User: The target is a DUF4890 domain-containing protein from Flavobacteriaceae, possibly just one domain: MKKTISLIAFLVVTITSFAQSKSNWNEGRFERSKVYAEMAAKEFNLTKAQQEELYEMKVQHYEDQYEATQKFNKGEITKEEKKESNKKFGRYFNKLTGKNYKELKPFYDKVNKELAKLK

The starting binder is this nanobody: QVQLQESGGGLVMTGGSLRLSCAVSGRTDSVYSVAWFRQAPGKEREFVSGMLVEFDLTYSADSVKDRFTISRDKTKNTVYLQMNSLKPEDTAVYYCAAATEGRGLLRSSSDPVDYWGQGTQVTVSS

Structure prediction before any mutation:
């Protein structure tokens, strides 16, 4: 990974380095996923089993986002392919809660505000 | 109804590899999760590795997570367990288990399972 900041990559790195630093949420994925699952369980009255499942799905979501971002920055996937992890999680969460995006929007706003307090 | 058929068991030396298959048939669209369990002689059945098939979420017991990988082939309705670096303590009958939606993760021998396979023997010799 350090060799990806080679001399050739250095001429482009200042822009991609900012993109890389903004994707560090993967390092905090466990704490962020715990908060997400706890807030969703409270908001939607999820069972303990559902909360545990959601926790694991959010961890995977963060990992997939990180991997997809790296591949996108290397030109290995398209912008639409990069979005697939978000679409997969969205389908899962709609199914889990029985709600559509409009109904979930207030929760997304609330959870994103709480997650913004974490690193 | 759903039927599960395991295959790929056998005798292998310590350090070797095996790939188990779980063929899923019947109402395959009702299967939400698949997991592998194992039972050694005189021991309780224990969780090995599991998957939420629609969303490709995978998870494994700590004792095997560095050596075993669960995966699936969507076109064949088949879930696999790739077992590497096998040890004598991995010797057991391996069972495929499946559950419909609402069961949560299959991660414990006490979790509700809707369907069990017949099992396949894995023997790891010194």
């Amino acid at each position: 990974m350090k060799k990806t900041i080679s001399l050739i990559a250095f001429l482009v790195v200042t822009i991609t380095s900012f993109a890389q630093s903004k994707s560090n949420w993967n390092e905090g994925r466990f704490e962020r996923s715990k908060v997400y699952a706890e807030m969703a369980a409270k908001e939607f009255n999820l069972t303990k089993a559902q909360q545990e499942e959601l926790y694991e799905m959010k961890v995977q979501h963060y990992e997939d986002q990180y991997e997809a971002t790296q591949k996108f920055n290397k030109g290995e996937i398209t912008k639409e392919e990069k979005k697939e992890s978000n679409k997969k999680f969205g389908r899962y969460f709609n199914k889990l809660t029985g709600k559509n995006y409009k109904e979930l929007k207030p929760f997304y706003d609330k959870v994103n505000k709480e997650l913004a307090k974490l690193k | 109804q759903v039927q599960l058929q395991e295959s790929g068991g056998g005798l292998v030396m310590t350090g070797g590899s095996l790939r188990l298959s779980c063929a899923v048939s019947g109402r395959t669209d009702s299967v939400y999760s698949v997991a592998w369990f194992r039972q050694a002689p005189g021991k309780e059945r224990e969780f090995v590795s599991g998957m939420l098939v629609e969303f490709d979420l995978t998870y494994s017991a700590d004792s095997v997570k560095d050596r075993f990988t669960i995966s699936r082939d969507k076109t064949k309705n088949t879930v696999y367990l790739q077992m590497n670096s096998l040890k004598p303590e991995d010797t057991a009958v391996y069972y495929c288990a499946a559950a419909t939606e609402g069961r949560g993760l299959l991660r414990s021998s006490s979790d509700p399972v809707d369907y069990w396979g017949q099992g396949t023997q894995v023997t790891v010799s010194s």

How does it sit?

Model: All structures and binding effects here are computed, not measured. Numbering is sequential along each chain. The nanobody lies against a charged, helical surface. In CDR2, Phe55 packs against target Met57, Arg91, Tyr92 and Lys95, flanked by further contacts from Leu52, Glu54, Asp56 and Leu57. CDR1's Tyr32 and CDR3's Leu105 meet target Glu53, while CDR3's Glu101 and Arg107 form salt bridges to target Lys95 and Glu56, respectively. Each variant is built on the parent, the best design so far.

User: Should Phe55Trp with Glu101Trp and Gly104Met go into affinity maturation?

Model: No, predicted binding falls sharply, and no reliable pose emerges. Tryptophan enlarges the ring at 55, Glu101Trp removes a charge partner for target Lys95, and methionine adds bulk where glycine grazes target Ala49 and Glu53. Any of these could be responsible.

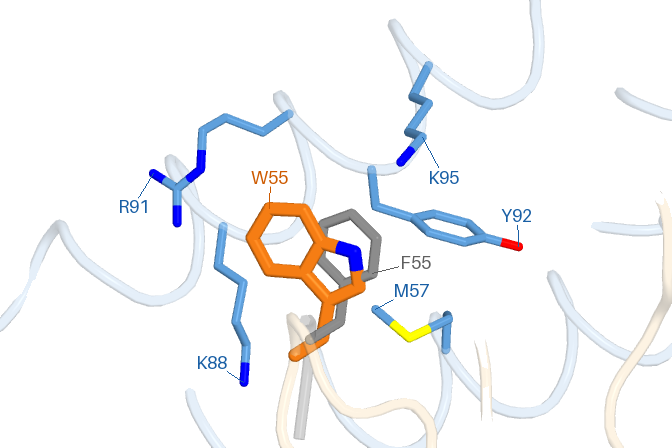
Phe55Trp overlaid on the parent's pose near target Met57, Arg91 and Tyr92, with the old side chain gray, the new orange and target residues blue. The close-ups each come from a single predicted structure, whose polar contacts are dashed; the text counts only contacts that most of the models share.

User: Would Phe55Asn, Leu57Tyr and Thr58Asn together be a step backward?

Model: Yes, a large predicted one, with no dependable pose. Asparagine cannot supply Phe55's broad nonpolar face, and tyrosine may crowd Leu57's place against target Glu56, Met57 and Gln60. Thr58 only brushes that glutamine.

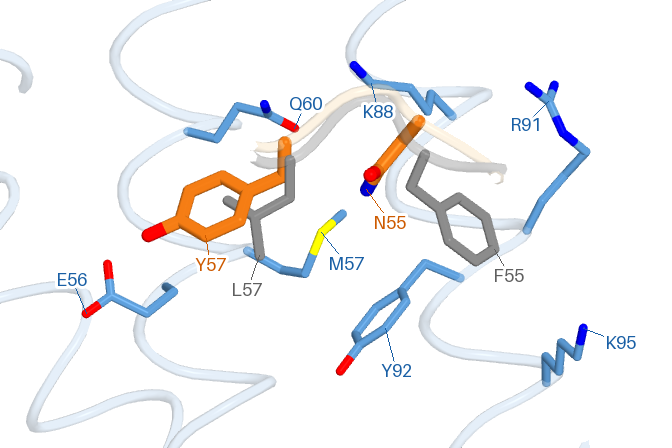
Phe55Asn and Leu57Tyr overlaid on the parent's pose near target Met57, Gln60 and Tyr92.

User: What is the expected effect of Glu54Leu?

Model: Much weaker binding is expected, and the pose becomes uncertain. The binder's Glu54 forms a salt bridge with target Lys95, which uncharged leucine cannot do. As the only change, it suggests that this charge pair matters.

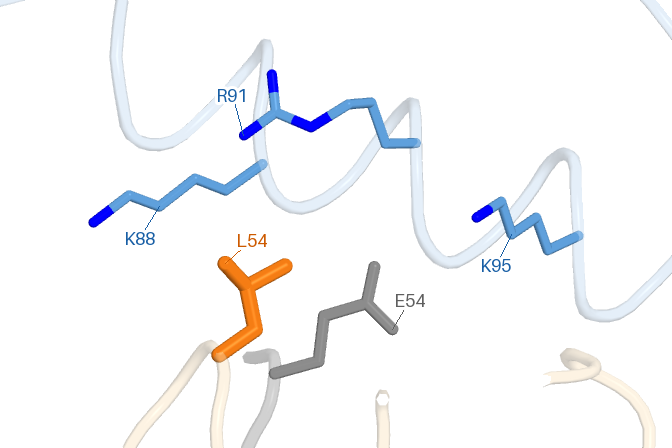
Glu54Leu with target Lys88, Arg91 and Lys95.

User: Does the Tyr32Pro, Asp56Lys, Leu57Lys variant retain, exceed or fall short of the parent's binding?

Model: It falls far short in the prediction, without a convincing pose. Proline cannot reproduce Tyr32's hydrogen bond to target Glu53. The lysines replace Asp56, whose backbone bonds to target Gln60, and the nonpolar Leu57, adding positive charge that target Lys88 may repel.

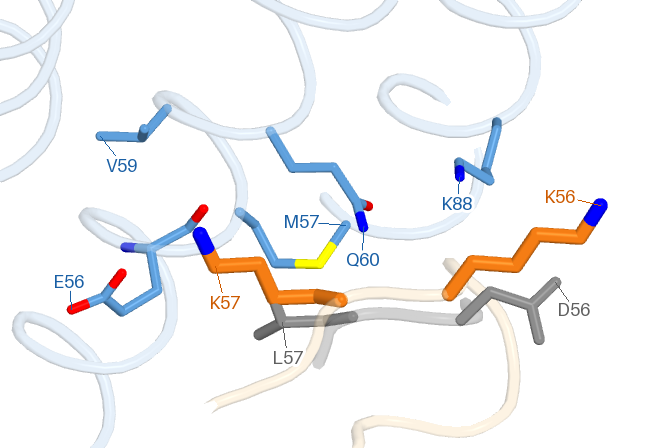
Leu57Lys and Asp56Lys overlaid on the parent's pose near target Met57, Gln60 and Lys88.

User: Is Tyr32Leu with Leu52Val and Asp56Ile worth taking into maturation?

Model: No, it is predicted to undermine binding badly, leaving no trustworthy pose. The binder's Tyr32 and Leu52 both rest on target Glu53; leucine lacks the hydroxyl and valine has less reach. Isoleucine also removes the charge at 56, so the cause is unresolved.

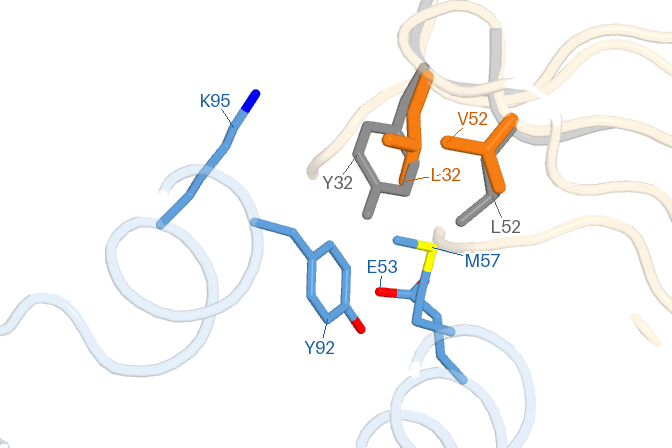
Tyr32Leu and Leu52Val overlaid on the parent's pose near target Glu53, Met57 and Tyr92.

User: Would Phe55Ile, Glu101Tyr and Leu105Ile set the binder back?

Model: Yes, predicted binding worsens greatly, and no clear pose remains. The binder gives up its ring at 55 and Glu101's pairing with target Lys95, while the side chain against target Glu53 and Glu56 changes shape. Their separate costs are unknown.

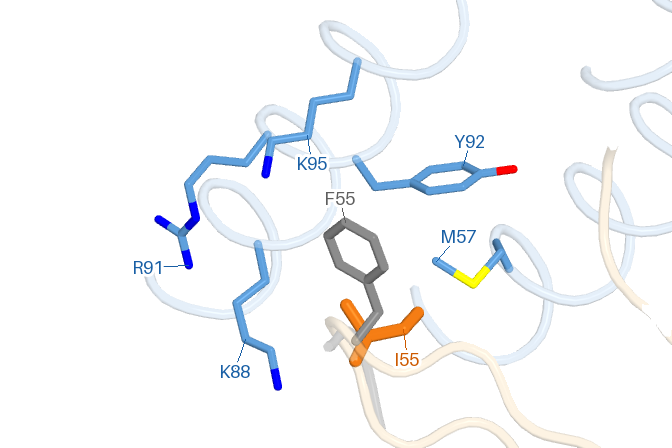
Phe55Ile with target Met57, Arg91, Tyr92 and Lys95.

User: What should I expect from Phe55Leu alone?

Model: A steep drop in predicted binding, with no reliable pose. Leucine is hydrophobic too, but smaller and not flat. Packing against target Tyr92 and the long stems of Arg91 and Lys95 apparently calls for a ring.

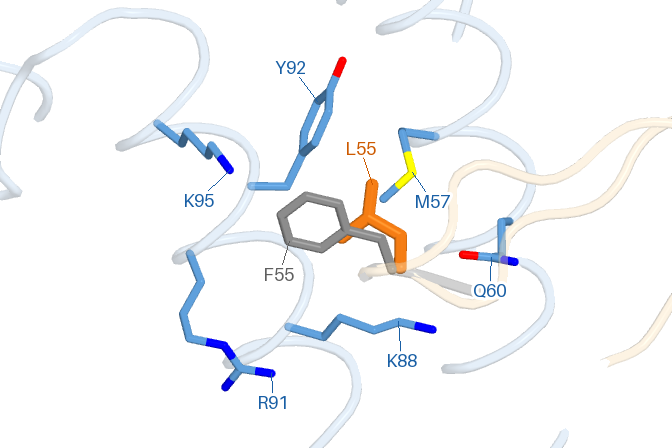
Phe55Leu overlaid on the parent's pose near target Arg91, Tyr92 and Lys95.

User: How does Pro112Ala compare with the parent?

Model: It exceeds the parent's predicted binding and becomes the new parent. Neither residue at this CDR3 position holds a steady target contact, but the pose shifts. The binder's Leu52 and Leu57 now pack on target Tyr92, and Leu57 also reaches Lys88. Phe55 leaves target Met57, and backbone hydrogen bonds to target Lys88 and Gln60 disappear. Removing proline's constraint may let the loop settle differently.

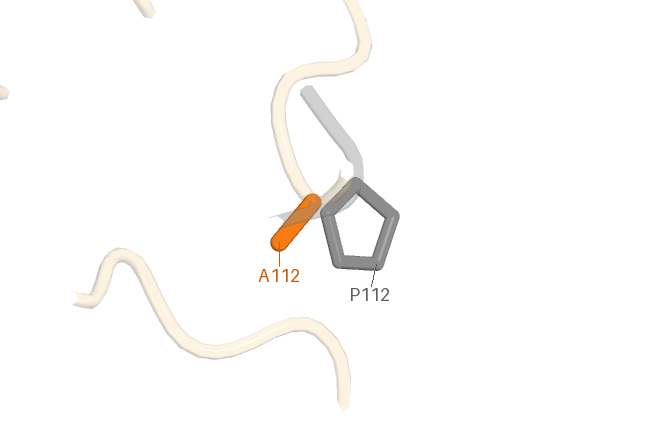
Pro112Ala, with the old binder overlaid on the new pose and no target residue close enough to draw.

User: Should Asp56Ile by itself go into maturation?

Model: No, predicted binding suffers greatly. In this parent, Asp56 packs against target Lys88, which isoleucine hardly reaches. The binder's Tyr59 also loses target Met57, and its Lys65 loses a salt bridge to target Glu63, although Arg107 gains one to target Glu56. A small acidic residue probably suits the lysine's neighborhood better.

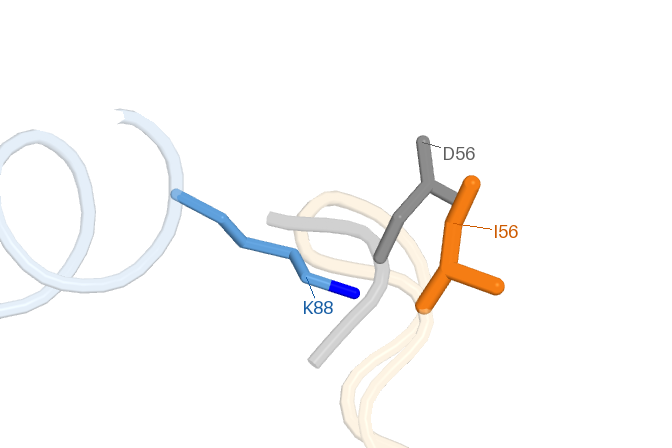
Asp56Ile with target Lys88.

User: Would Tyr32Phe, Glu54Phe and Leu105Phe be a step backward?

Model: Yes, a big one in the prediction, with no settled pose. Phenylalanine can make neither Tyr32's hydrogen bond to target Glu53 nor Glu54's salt bridge to target Lys95, a plausible explanation. Leu105 has no steady contact to lose in this parent.

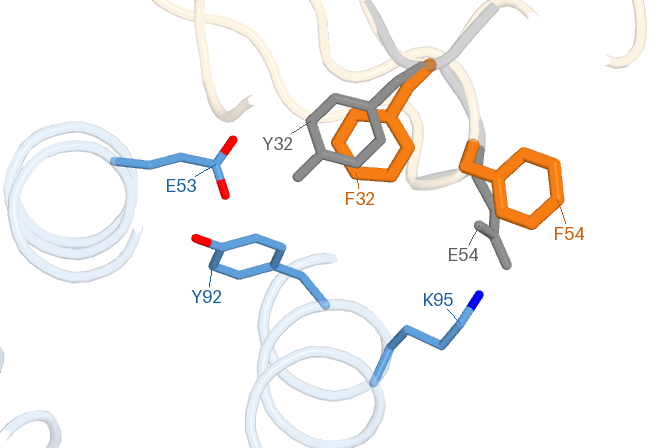
Tyr32Phe and Glu54Phe overlaid on the parent's pose near target Glu53, Tyr92 and Lys95.

User: What is Thr58Ser expected to do?

Model: Binding is expected to stay about the same, so the parent stands. Both residues merely skim target Gln60, suggesting that threonine's methyl group contributes little. The binder's Leu105 and Arg107 pick up contacts with target Glu56, without a clear benefit.

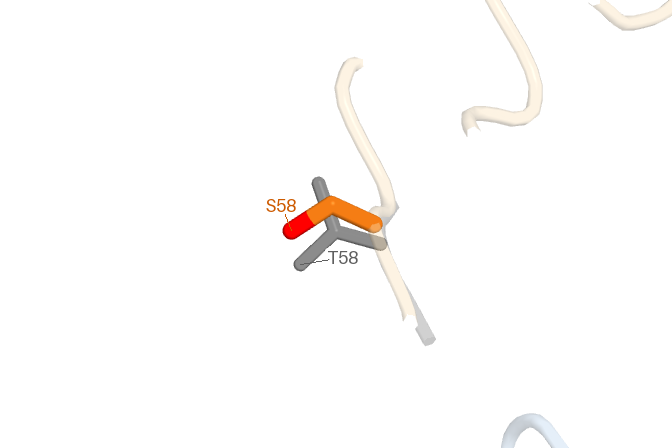
Thr58Ser, with no target residue close enough to draw.

User: Does Tyr32Lys with Thr58Ser and Leu105Tyr match, beat or trail the parent?

Model: It trails in predicted binding. Lys32 trades tyrosine's hydrogen bond and packing for a salt bridge with target Glu53, Tyr105 packs on target Glu53 and Glu56, and Ser58 still skims target Gln60. The pose shifts, pairing binder Arg107 with target Glu56 but bringing binder Asp66 near target Glu67. That repulsion, or the lost ring at 32, may outweigh the gains.

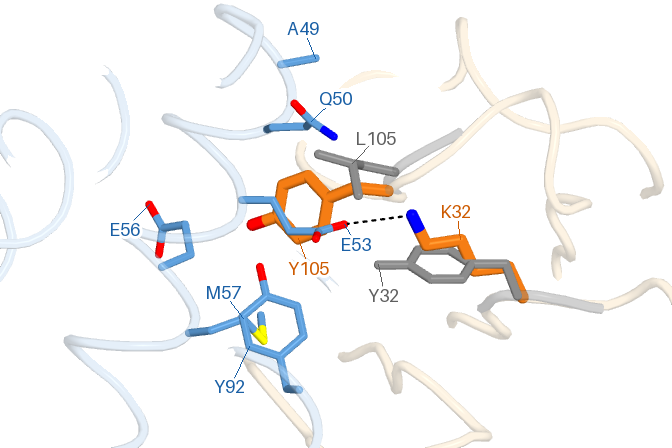
Leu105Tyr and Tyr32Lys with target Glu53, Glu56 and Met57.

User: Should Tyr32Arg, Leu52Ala and Ser108Arg go forward together?

Model: No, predicted binding drops steeply, with no credible pose. Arginine could in principle pair with target Glu53, but alanine removes most of Leu52's surface against target Glu53, Met57 and Tyr92. Ser108 has no steady contact in the parent. The effects cannot be separated.

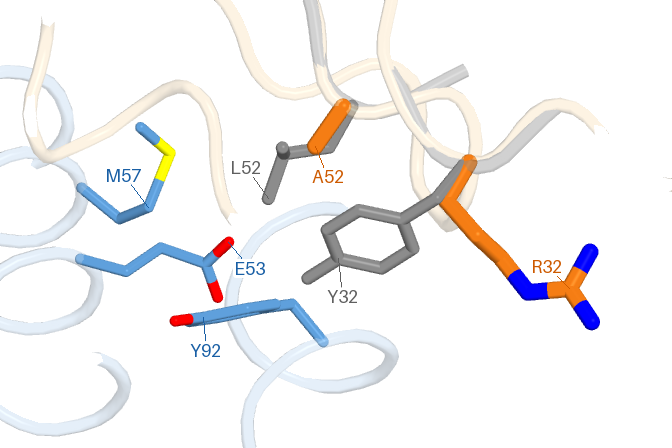
Leu52Ala and Tyr32Arg overlaid on the parent's pose near target Glu53, Met57 and Tyr92.

User: Would Glu54Asp, Asp56Asn and Leu105Met lose ground?

Model: Yes, modelled binding is far weaker. The pose shifts, and Asp54 and Asn56 lose hold of target Lys95 and Lys88, respectively. Met105 packs on target Glu53 and Glu56 and makes a backbone hydrogen bond to Glu53, apparently too little to compensate. Aspartate may be too short at 54, and asparagine lacks the charge at 56.

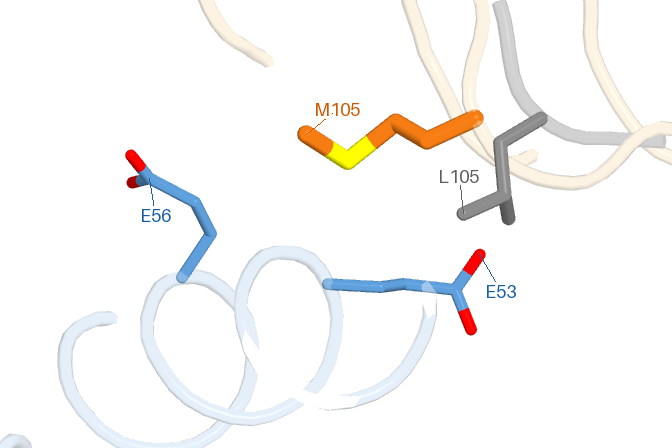
Leu105Met near target Glu53 and Glu56, with the old binder overlaid on the new pose.

User: What is the expected effect of Phe55Tyr with Thr100Arg and Val113Tyr?

Model: Stronger binding is expected, making this the new parent. Tyr55 keeps the packing on target Arg91, Tyr92 and Lys95 and adds a hydrogen bond involving the backbone with Arg91. Positions 100 and 113 make no steady contact before or after. As the pose shifts, binder Asp56 and Ser60 gain backbone hydrogen bonds with target Lys88 and Gln60, respectively, and Leu105 meets target Glu52. Tyr55 is a plausible contributor, but the CDR3 mutations could act indirectly.

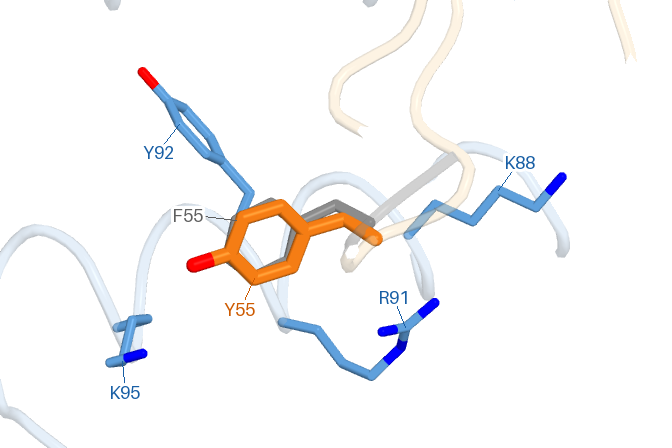
Phe55Tyr with target Lys88, Arg91, Tyr92 and Lys95.

User: Does Tyr55Trp retain, exceed or fall short of that parent's binding?

Model: It is predicted to fall far short. Tryptophan keeps the packing, extends it to target Met57 and Lys88, and swaps the hydrogen bond with Arg91 for one with Lys88. However, the pose shifts: binder Leu52 and Leu57 lose target Tyr92, Leu52 moves onto target Glu53, and Asp56 loses its bond to target Lys88. The larger ring seems to gain contacts at its neighbors' expense.

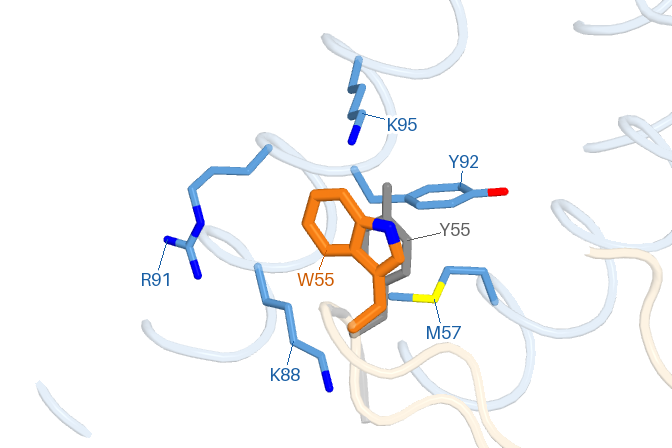
Tyr55Trp near target Met57, Lys88, Arg91 and Tyr92, with the old binder overlaid on the new pose.

User: Which design is best overall?

Model: The one carrying Phe55Tyr, Thr100Arg, Pro112Ala and Val113Tyr. It is predicted to bind far better than the start, with a confidently modelled interface: QVQLQESGGGLVMTGGSLRLSCAVSGRTDSVYSVAWFRQAPGKEREFVSGMLVEYDLTYSADSVKDRFTISRDKTKNTVYLQMNSLKPEDTAVYYCAAAREGRGLLRSSSDAYDYWGQGTQVTVSS

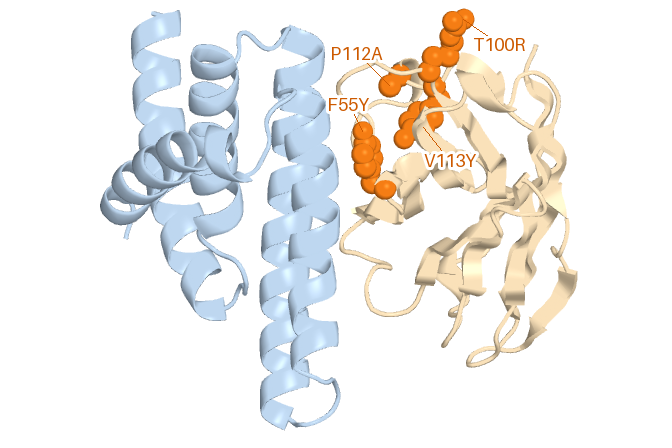
The final complex, with the target pale blue, the binder pale orange and side chains that differ from the start as orange spheres.

User: What does this target want from a binder?

Model: The predictions favor a tyrosine or phenylalanine at binder position 55, against target Arg91, Tyr92 and Lys95, with leucines at 52 and 57 covering target Met57 and Tyr92. Beside these, they favor glutamate at 54 for target Lys95 and aspartate at 56 for target Lys88. Tyr32 suits target Glu53, though its replacements never appear alone.

In the best design, binder residues 105 to 108 lie along target Glu52, Glu53 and Glu56, largely through packing and backbone hydrogen bonds. Binder Arg107 pairs with target Glu63, binder Asp62 pairs with target Arg29, and Tyr59 and Ser60 meet target Gln60. Alanine is favored over proline at 112, apparently through an indirect effect on the pose.

The predictions argue against leucine or tryptophan at 55, against hydrophobic replacements for the acids at 54 and 56, and against treating added contacts as a gain when neighboring residues lose theirs.